The surface this minibinder covers is a largely hydrophobic patch on a bacterial response regulatory domain-containing protein, formed by the face of one helix, the start of another and the proline-containing loop that leads into it. Nothing here is measured: the structures are predicted, and each effect on binding is judged from how a model rates the interface.

The target sequence is: MLSGGPVSQNLLIVDDESTLCWVLGQFFSGAGYRVDSAQALDEALGLMTTGRYDLVISDLRLSGTQSEEGLVLADFVRRFTPDTRVVLLTAFASPELTARARELGVDLVLPKPQPLPSLAQHVSQLLAAR

The starting binder, 82 residues long, is: MLSEKIKEKLKKYLKIDEIYIEILLNILSKIDDFEMIEEALRLFFFGGADEELSEEEKEEREEAFKEFVSEIKEAIYEERNQ

Co-folded model of the target and the binder:
């Protein structure tokens, strides 16, 4: 069954800050992506079981300053949807965190705040590489 | 849709591709809350490698951001009260 023209790429944005989720959603939708958002790990996992995403942008911490749900999400992606690219945003990156993220299949770790035009370039490059 | 005046102010402060200026303008047109407007503007303004800047250069950029936000908020406020 032919569906018509080219299918836009699907992004999932995961961050517990609702304003950031909304702005990122508007931004990437305006840039031509189909975007869903989630504000918690459980919501993100639910969306991933009912949909397909080419790339996930997730905050490291979704429930407090000591949480690491972004790494749990990355591990889920590596194990169950390995074709999905993963970008992790964090207010503080360390060599240890970056190494752990890489072991879990995170494609890119970026500092917060991350300028949106720069983020869009990273996303485009990751998706162009497959 | 926000006016060409606001778009020109965005271009004055943001050295980014026109497509991103248009996206930001559309985003701002949908936000009522001025604190949320400031948050959106911050996501487009700060870029590059902060670790390469001196403390003086970082302070100058923060002051430039404050001026940018003030001008955009004022222009939006004026259009809403026209």
């Amino acid at each position: 069954m032919l569906s018509g023209g080219p299918v836009s790429q699907n992004l999932l944005i995961v961050d517990d800050e609702s304003t950031l989720c909304w702005v990122l959603g508007q931004f990437f939708s305006g840039a031509g992506y189909r975007v869903d958002s989630a504000q918690a790990l459980d919501e993100a996992l639910g969306l991933m079981t009912t949909g397909r995403y080419d790339l996930v942008i997730s905050d490291l911490r979704l429930s407090g300053t000591q949480s690491e749900e972004g790494l749990v999400l990355a591990d889920f992606v590596r194990r169950f949807t390995p074709d999905t690219r993963v970008v992790l945003l964090t207010a503080f990156a360390s060599p240890e965190l970056t190494a752990r993220a890489r072991e879990l299949g995170v494609d890119l770790v970026l500092p917060k705040p991350q300028p949106l035009p720069s983020l869009a370039q990273h996303v485009s490059q990751l998706l162009a590489a497959r | 849709m926000l006016s060409e005046k606001i778009k020109e102010k965005l271009k004055k402060y943001l050295k980014i591709d026109e497509i991103y200026i248009e996206i930001l303008l559309n985003i701002l047109s949908k936000i009522d809350d001025f604190e949320m407007i400031e948050e959106a503007l911050r996501l487009f303004f700060f870029g590059g490698a902060d670790e390469e800047l001196s403390e003086e250069e970082k302070e100058e950029r923060e002051e430039a951001f404050k001026e940018f936000v003030s001008e955009i908020k004022e222009a939006i406020y004026e259009e809403r009260n026209q």

From the binder's second helix, Tyr20, Ile23 and Ile27 gather around target Phe27. Binder Lys30, Ile31 and Met36 lie against target Trp22, while Leu43 and Phe44, on the binder's third helix, reach target Leu116. Each mutant is made from and compared with the baseline, the best design so far, which at the outset is this starting binder. All changes are in the binder.

I16V/L43G/F44W scores far below the baseline. In the starting complex, binder Ile16 rests on target Pro117, Leu43 fills the space among target Leu20, Val23 and Leu116, and Phe44 meets target Phe27, Leu116 and Pro117. The mutant cannot be placed reliably. Glycine removes a side chain and tends to loosen a helix, and tryptophan may be too bulky, but the blame cannot be divided.

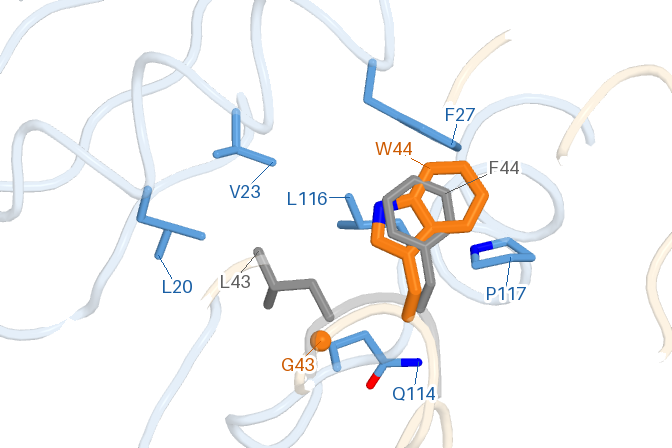
F44W and L43G laid onto the baseline pose, with old side chains gray, new ones orange, and target residues including Leu20, Val23, Phe27 and Leu116 blue. Dashes in these pictures mark polar contacts in a single prediction; the discussion ignores those that don't recur across predictions.

L43A/F44H/F46I is predicted to diminish binding sharply, again without a dependable pose. Alanine probably falls short of the aliphatic surface that binder Leu43 covers, and histidine brings polar atoms to the greasy site of binder Phe44. Binder Phe46, in the following loop, only brushes target Pro115, so it has less to lose.

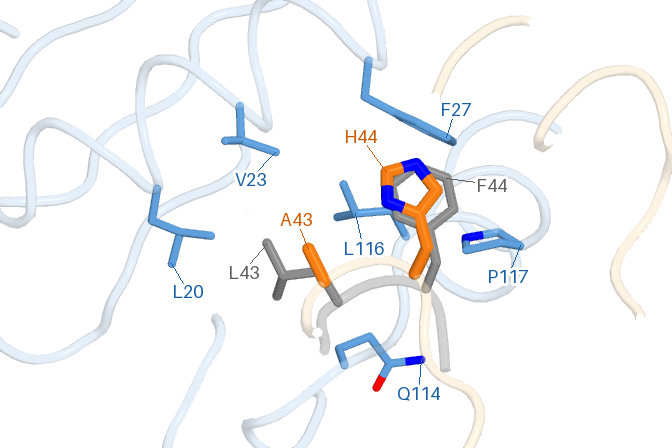
L43A and F44H beside target Leu20, Val23, Phe27, Leu116 and Pro117.

Y20R/I31M/F44W also scores far below the baseline. Binder Tyr20 ordinarily lies against target Phe27, Pro117 and Ala120 and hydrogen-bonds to target Gln121. A flexible, charged arginine seems a poor substitute for that ring. However, the binder's contact with target Trp22 through Ile31 is altered too, as is its Phe44, and the docking is too uncertain to show what gives way.

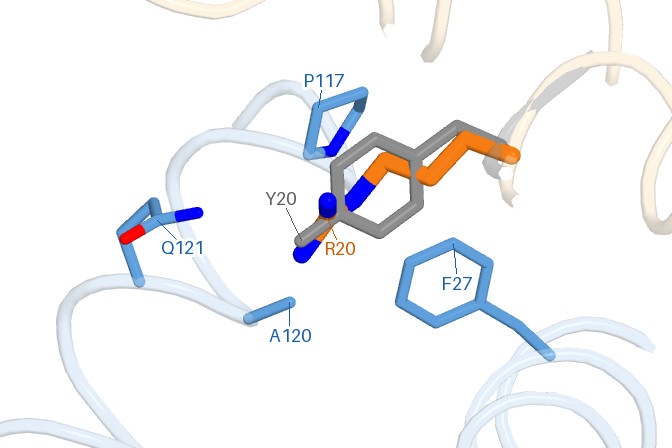
Y20R laid onto the baseline pose, near target Phe27, Pro117, Ala120 and Gln121.

For K30Q/F44L/F46M, the prediction is greatly diminished binding. Binder Gln30 preserves the lysine's packing against target Trp22 and its hydrogen bond to target Gln26, and Met46 merely grazes target Pro113 in place of Pro115. Binder Leu44 keeps target Leu116 but loses Phe27 and Pro117, while neighbouring binder Leu43 loses its own packing against that target leucine. This suggests that the ring at position 44 bridges the two target helices in a way leucine cannot.

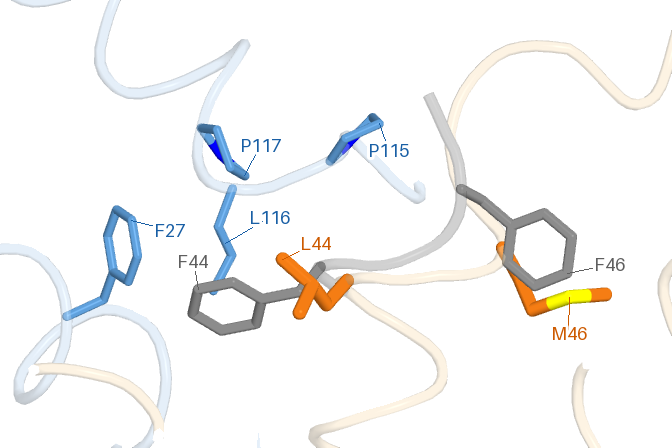
F44L and F46M with target Phe27, Pro115, Leu116 and Pro117.

Y20F/K73I scores below the baseline. Phenylalanine covers target Phe27, Pro117 and Ala120 as tyrosine does, but has no hydroxyl to offer target Gln121. That missing hydrogen bond is a plausible cost. Binder position 73, on the fourth helix, makes no lasting target contact as either residue, though it could act through the fold.

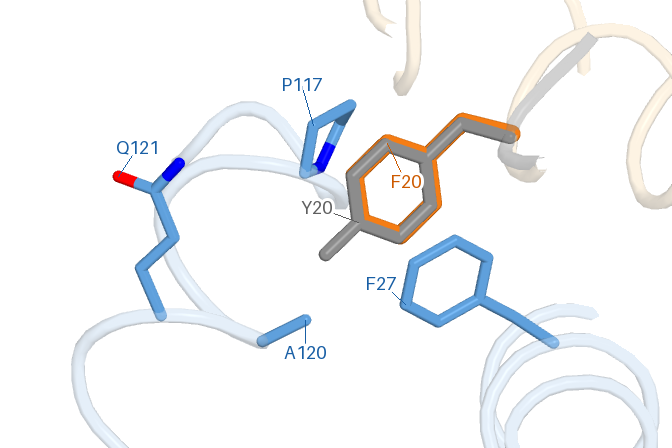
Y20F among target Phe27, Pro117, Ala120 and Gln121.

L43M/F44E is predicted to diminish binding severely, and no trustworthy complex emerges. Methionine is a fairly conservative replacement for the leucine beside target Leu20 and Val23. Glutamate is the stronger suspect, since occupying the phenylalanine's place would strip water from a charge and set it against nonpolar side chains.

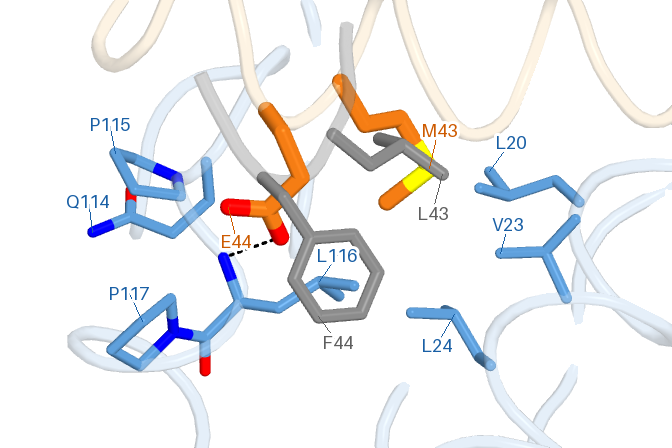
L43M and F44E near target Leu20, Val23, Leu24, Leu116 and Pro117.

With Y20W/I31F, the design scores far below the baseline. The changes enlarge binder side chains that already sit against target rings, Tyr20 on target Phe27 and Ile31 on target Trp22. The mutant has no well-defined binding position, so crowding is only a guess, but extra aromatic surface evidently guarantees nothing.

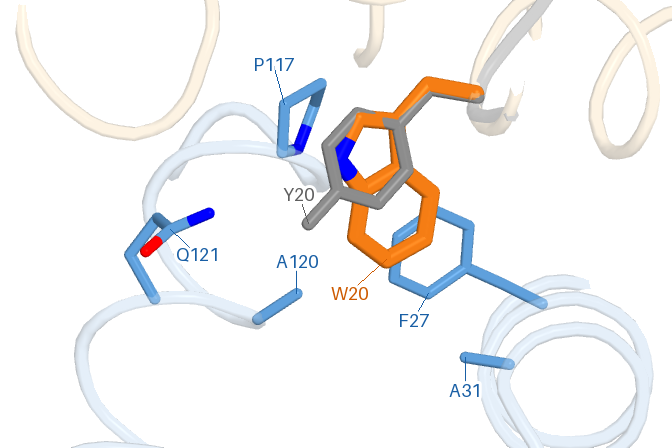
Y20W laid onto the baseline pose, with target Phe27, Ala31, Pro117, Ala120 and Gln121.

I31F/F44L likewise scores far below the baseline and leaves the binder's placement unresolved. It puts a rigid ring next to target Trp22 and removes the one spanning target Phe27, Leu116 and Pro117. Each change has appeared in another badly scoring mutant, but neither has been seen alone.

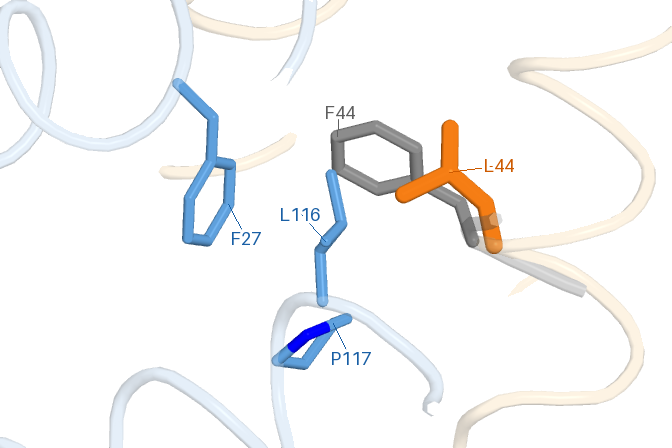
F44L laid onto the baseline pose, beside target Phe27, Leu116 and Pro117.

I16M/Y20F is expected to diminish binding by a wide margin. Binder Met16 still rests on target Pro117, and Phe20 retains target Phe27 and Pro117, but the packing against target Ala120 and the hydrogen bond to Gln121 are gone. The drop exceeds that of Y20F/K73I, perhaps because a flexible methionine supports the nearby ring less well than isoleucine.

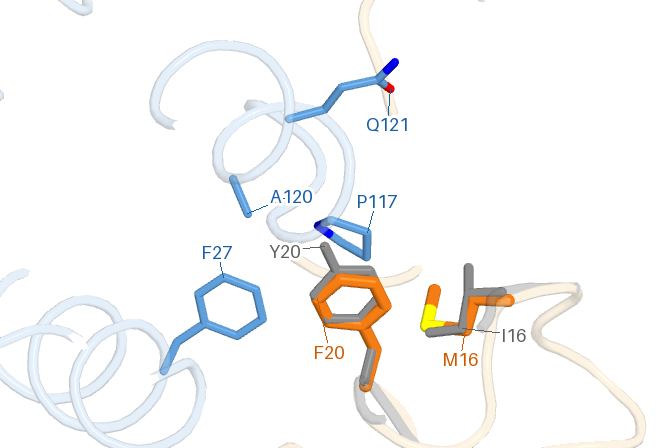
Y20F and I16M with target Phe27, Pro117, Ala120 and Gln121.

D50Y/E51Q/R61V scores above the baseline and takes its place. None of the original residues holds a contact with the target. Afterwards, Gln51 in the binder's loop hydrogen-bonds to the backbone of target Lys112, while binder Tyr50 and Val61 remain unengaged. An amide can donate a hydrogen bond where a carboxylate cannot, which may explain the gain, although shedding negative charge from the loop or altering the fourth helix at position 61 could also contribute.

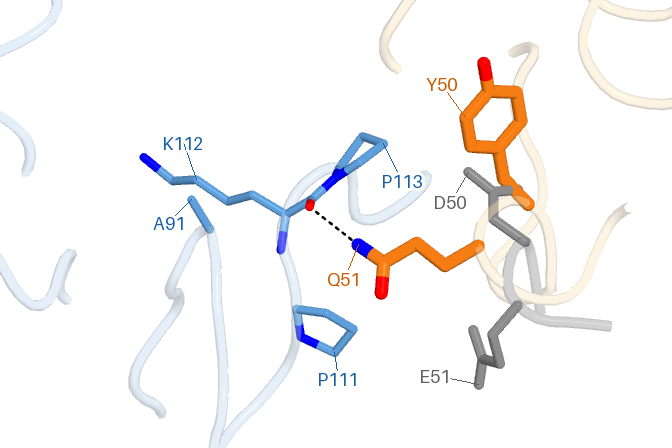
E51Q and D50Y, with the old binder laid onto the new pose, near target Ala91, Pro111, Lys112 and Pro113.

K9I/D17E/G47P is predicted to boost binding further, and all three changes are carried forward. Binder positions 9 and 17 have no persistent target contact before or after. Binder Gly47 skims target Pro115; proline skims target Pro113 as well, and the adjacent binder Phe46 now settles against that same Pro113. Proline restricts the backbone, so it may hold the loop in a shape that presents the phenylalanine, though its effect is not isolated.

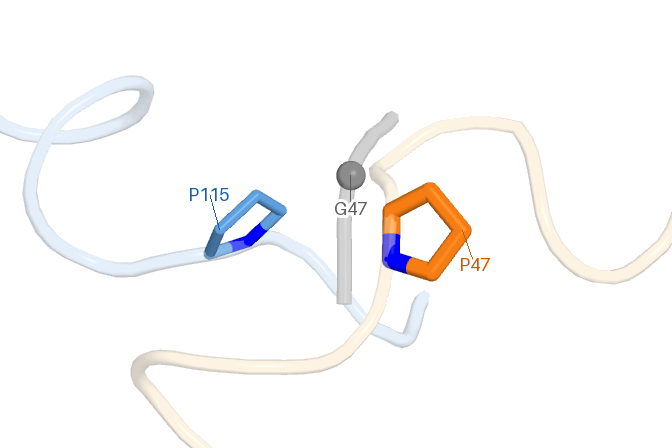
G47P next to target Pro115.

I16Q/Y20F/Q51E scores far below this new baseline. Binder Gln16 still meets target Pro117, and Phe20 keeps the packing of Tyr20, which in this baseline no longer hydrogen-bonds to target Gln121. Binder Gln51, by now only lightly touching target Lys112 and Pro113, loses even that as glutamate. Binder Glu39 also comes close to target Glu17. Charge repulsion and a polar residue at position 16 may both hurt, but these modest shifts do not fully explain so large a fall.

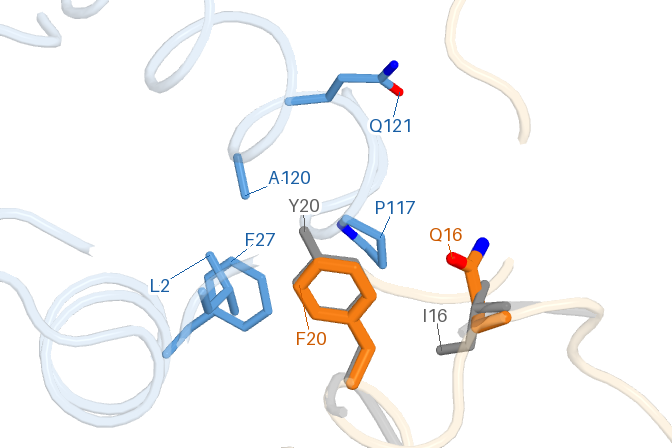
Y20F and I16Q near target Phe27, Pro117, Ala120 and Gln121.

I23Q/L43H is predicted to diminish binding. Binder Gln23 stays on target Phe27 and adds a hydrogen bond to its backbone, but gives up the isoleucine's cover of target Gly30 and Ala31. Binder His43 retains target Leu20 and Leu116, including the main-chain hydrogen bond to Leu116, while losing target Val23. The new polar contact apparently does not repay the lost hydrophobic packing.

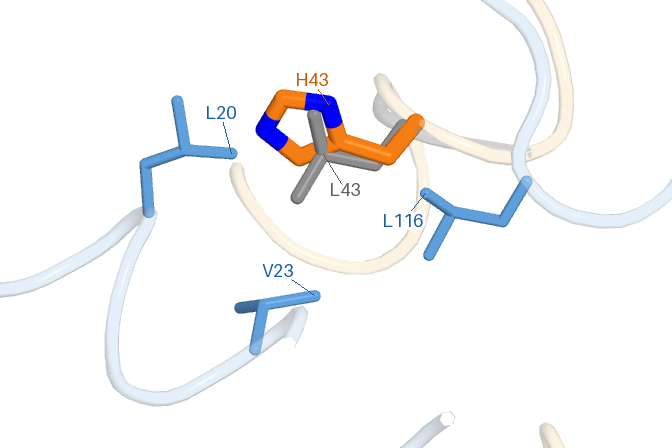
L43H with target Leu20, Val23 and Leu116.

G48A/A49G scores above the baseline, and the design now continues from it. The swap moves a methyl group one place along the binder's loop. Position 48 exchanges a glancing contact with target Pro111 for one with Gln114, staying near Pro113 and Pro115, and position 49 makes no sustained contact either way. The contacts say little about the gain; the loop may simply bend more comfortably with its glycine at 49.

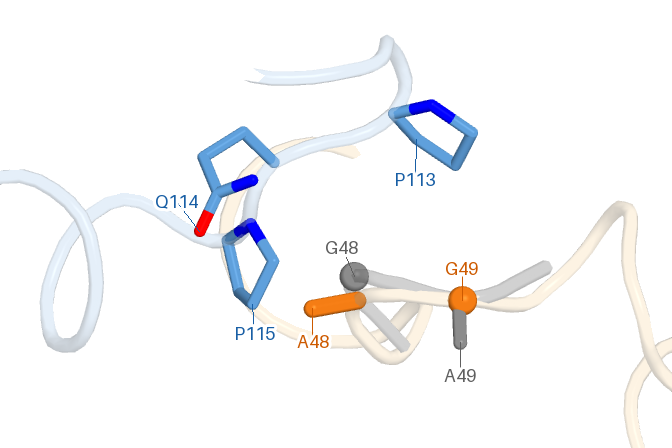
G48A and A49G alongside target Pro113, Gln114 and Pro115.

Predicted binding diminishes with I27M/L43Y/F46Y. Binder Met27 keeps target Gln26 and Phe27 and adds Val23, binder Tyr43 reproduces the leucine's packing partners and main-chain hydrogen bond, and binder Tyr46 stays on target Pro113. No lost contact accounts for the result. Ordering a methionine or accommodating a bulky, hydroxyl-bearing ring could carry a cost even when all the neighbours are retained.

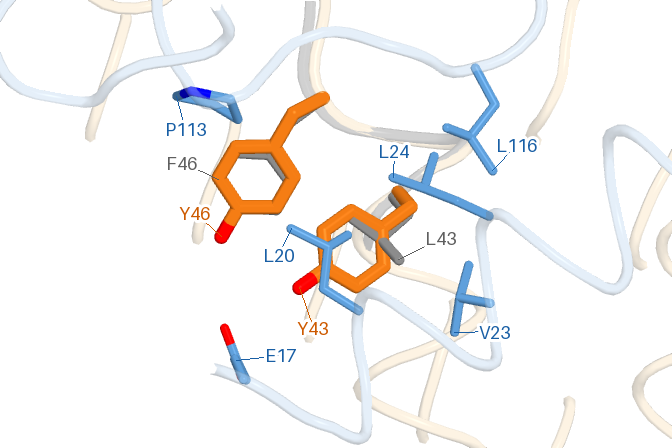
L43Y and F46Y with target Glu17, Leu20, Val23, Pro113 and Leu116.

F44N/F46W scores far below the baseline. Binder Trp46 occupies the phenylalanine's place on target Pro113, but Asn44 scarcely reaches target Phe27, Leu116 and Pro117. A new contact between binder Ile27 and target Trp22 does not rescue it. The likeliest reading is that a small polar side chain leaves the hydrophobic centre of the interface underfilled.

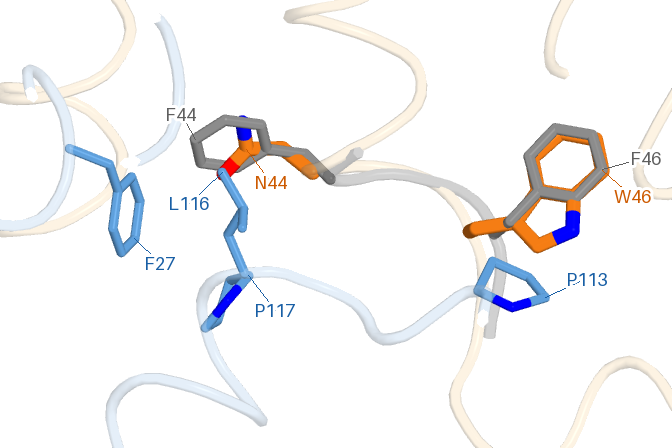
F44N and F46W beside target Phe27, Pro113, Leu116 and Pro117.

I23V/L43V is predicted to diminish binding steeply, with no convincing docked arrangement. Each change removes just one carbon, from the side chains facing target Phe27, Gly30 and Ala31 and target Leu20, Val23 and Leu116 respectively. Being hydrophobic seems insufficient here: reach probably matters, and valine is also a poorer helix former than leucine.

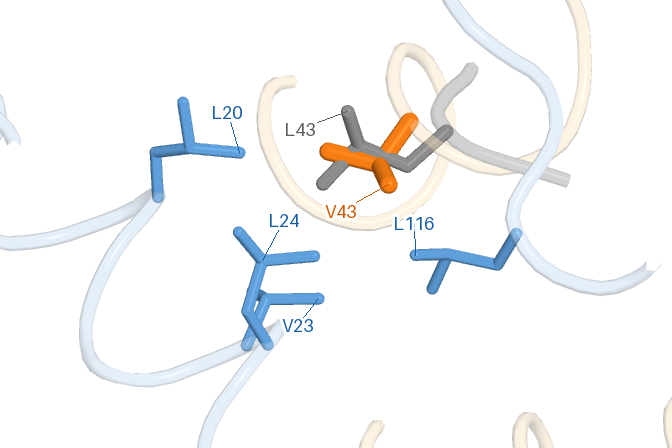
L43V near target Leu20, Val23, Leu24 and Leu116.

The I31E/F46L/A48L mutant scores far below the baseline. Binder Glu31 remains against target Trp22, Leu46 meets target Pro113 and Pro115, and Leu48 reaches target Ser118. Meanwhile the centre loosens, as binder Ile27 loses target Phe27, Leu43 loses target Leu20, and Phe44 loses target Pro117. The new loop contacts may lever the helices out of position, and a charge against the tryptophan may add to the penalty.

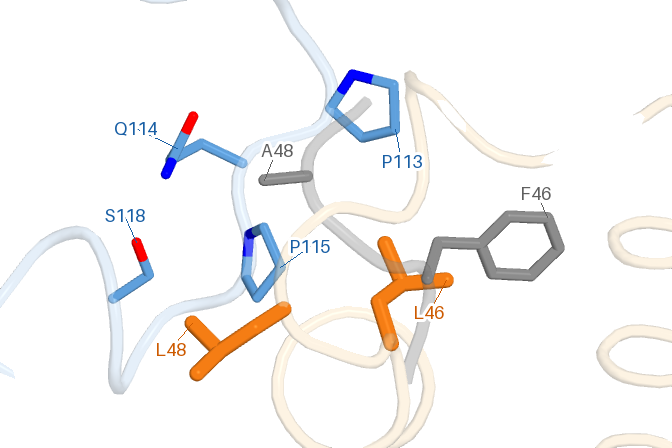
F46L and A48L with target Pro113, Gln114, Pro115 and Ser118.

I23L/A40M/P47R is expected to diminish binding heavily, and its pose is too doubtful to interpret. In the baseline, binder Ala40 sits directly against target Val23, where methionine may not fit. Leucine changes the branching against target Phe27, Gly30 and Ala31, and arginine removes the proline's restraint on the binder's loop. Any of these could be responsible.

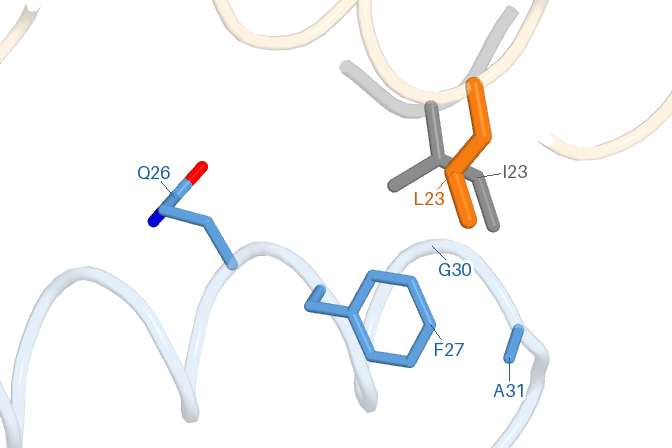
I23L beside target Gln26, Phe27, Gly30 and Ala31.

The best design overall is therefore the baseline established by G48A/A49G. It carries K9I/D17E/G47P/G48A/A49G/D50Y/E51Q/R61V, scores far above the starting binder and has a confidently predicted interface, in which binder Tyr50 now joins Phe46 against target Pro113.

Its sequence is: MLSEKIKEILKKYLKIEEIYIEILLNILSKIDDFEMIEEALRLFFFPAGYQELSEEEKEEVEEAFKEFVSEIKEAIYEERNQ

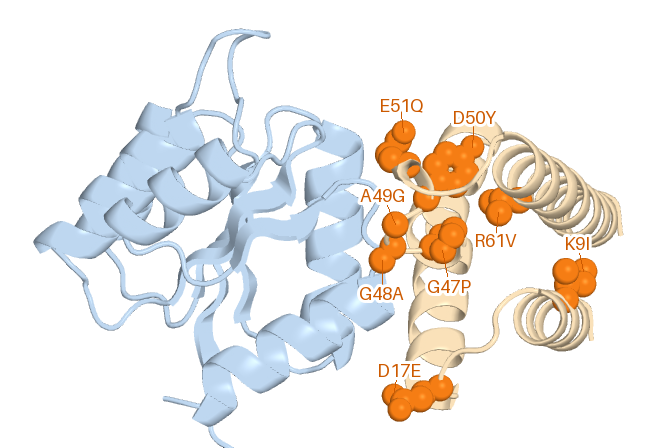
The whole final complex, with the target pale blue, the binder pale orange and the side chains that differ from the start as orange spheres.

What the predictions favor against this target is a closely fitted hydrophobic centre, bearing in mind that every mutant combines changes and single-position preferences are inferred. Binder position 44 suits a phenylalanine spanning target Phe27, Leu116 and Pro117. Position 43 suits a leucine among target Leu20, Val23 and Leu116, with its backbone hydrogen-bonded to the last of these. Binder Tyr20, Ile23 and Ile27 supply the ring and branched side chains around target Phe27, with Ile16 on target Pro117, a small Ala40 against target Val23, and nonpolar Ile31 and Met36 on target Trp22. Shortening, enlarging or adding polarity to these central side chains is best avoided, since every mutant that alters one scores below its baseline.

The predicted gains come from mutants that leave this centre intact and include changes in the loop after the binder's third helix, facing target Lys112 to Pro115. There the favored combination is aromatic residues at 46 and 50, proline at 47, a small alanine and glycine at 48 and 49, and a neutral amide in place of an acid at 51.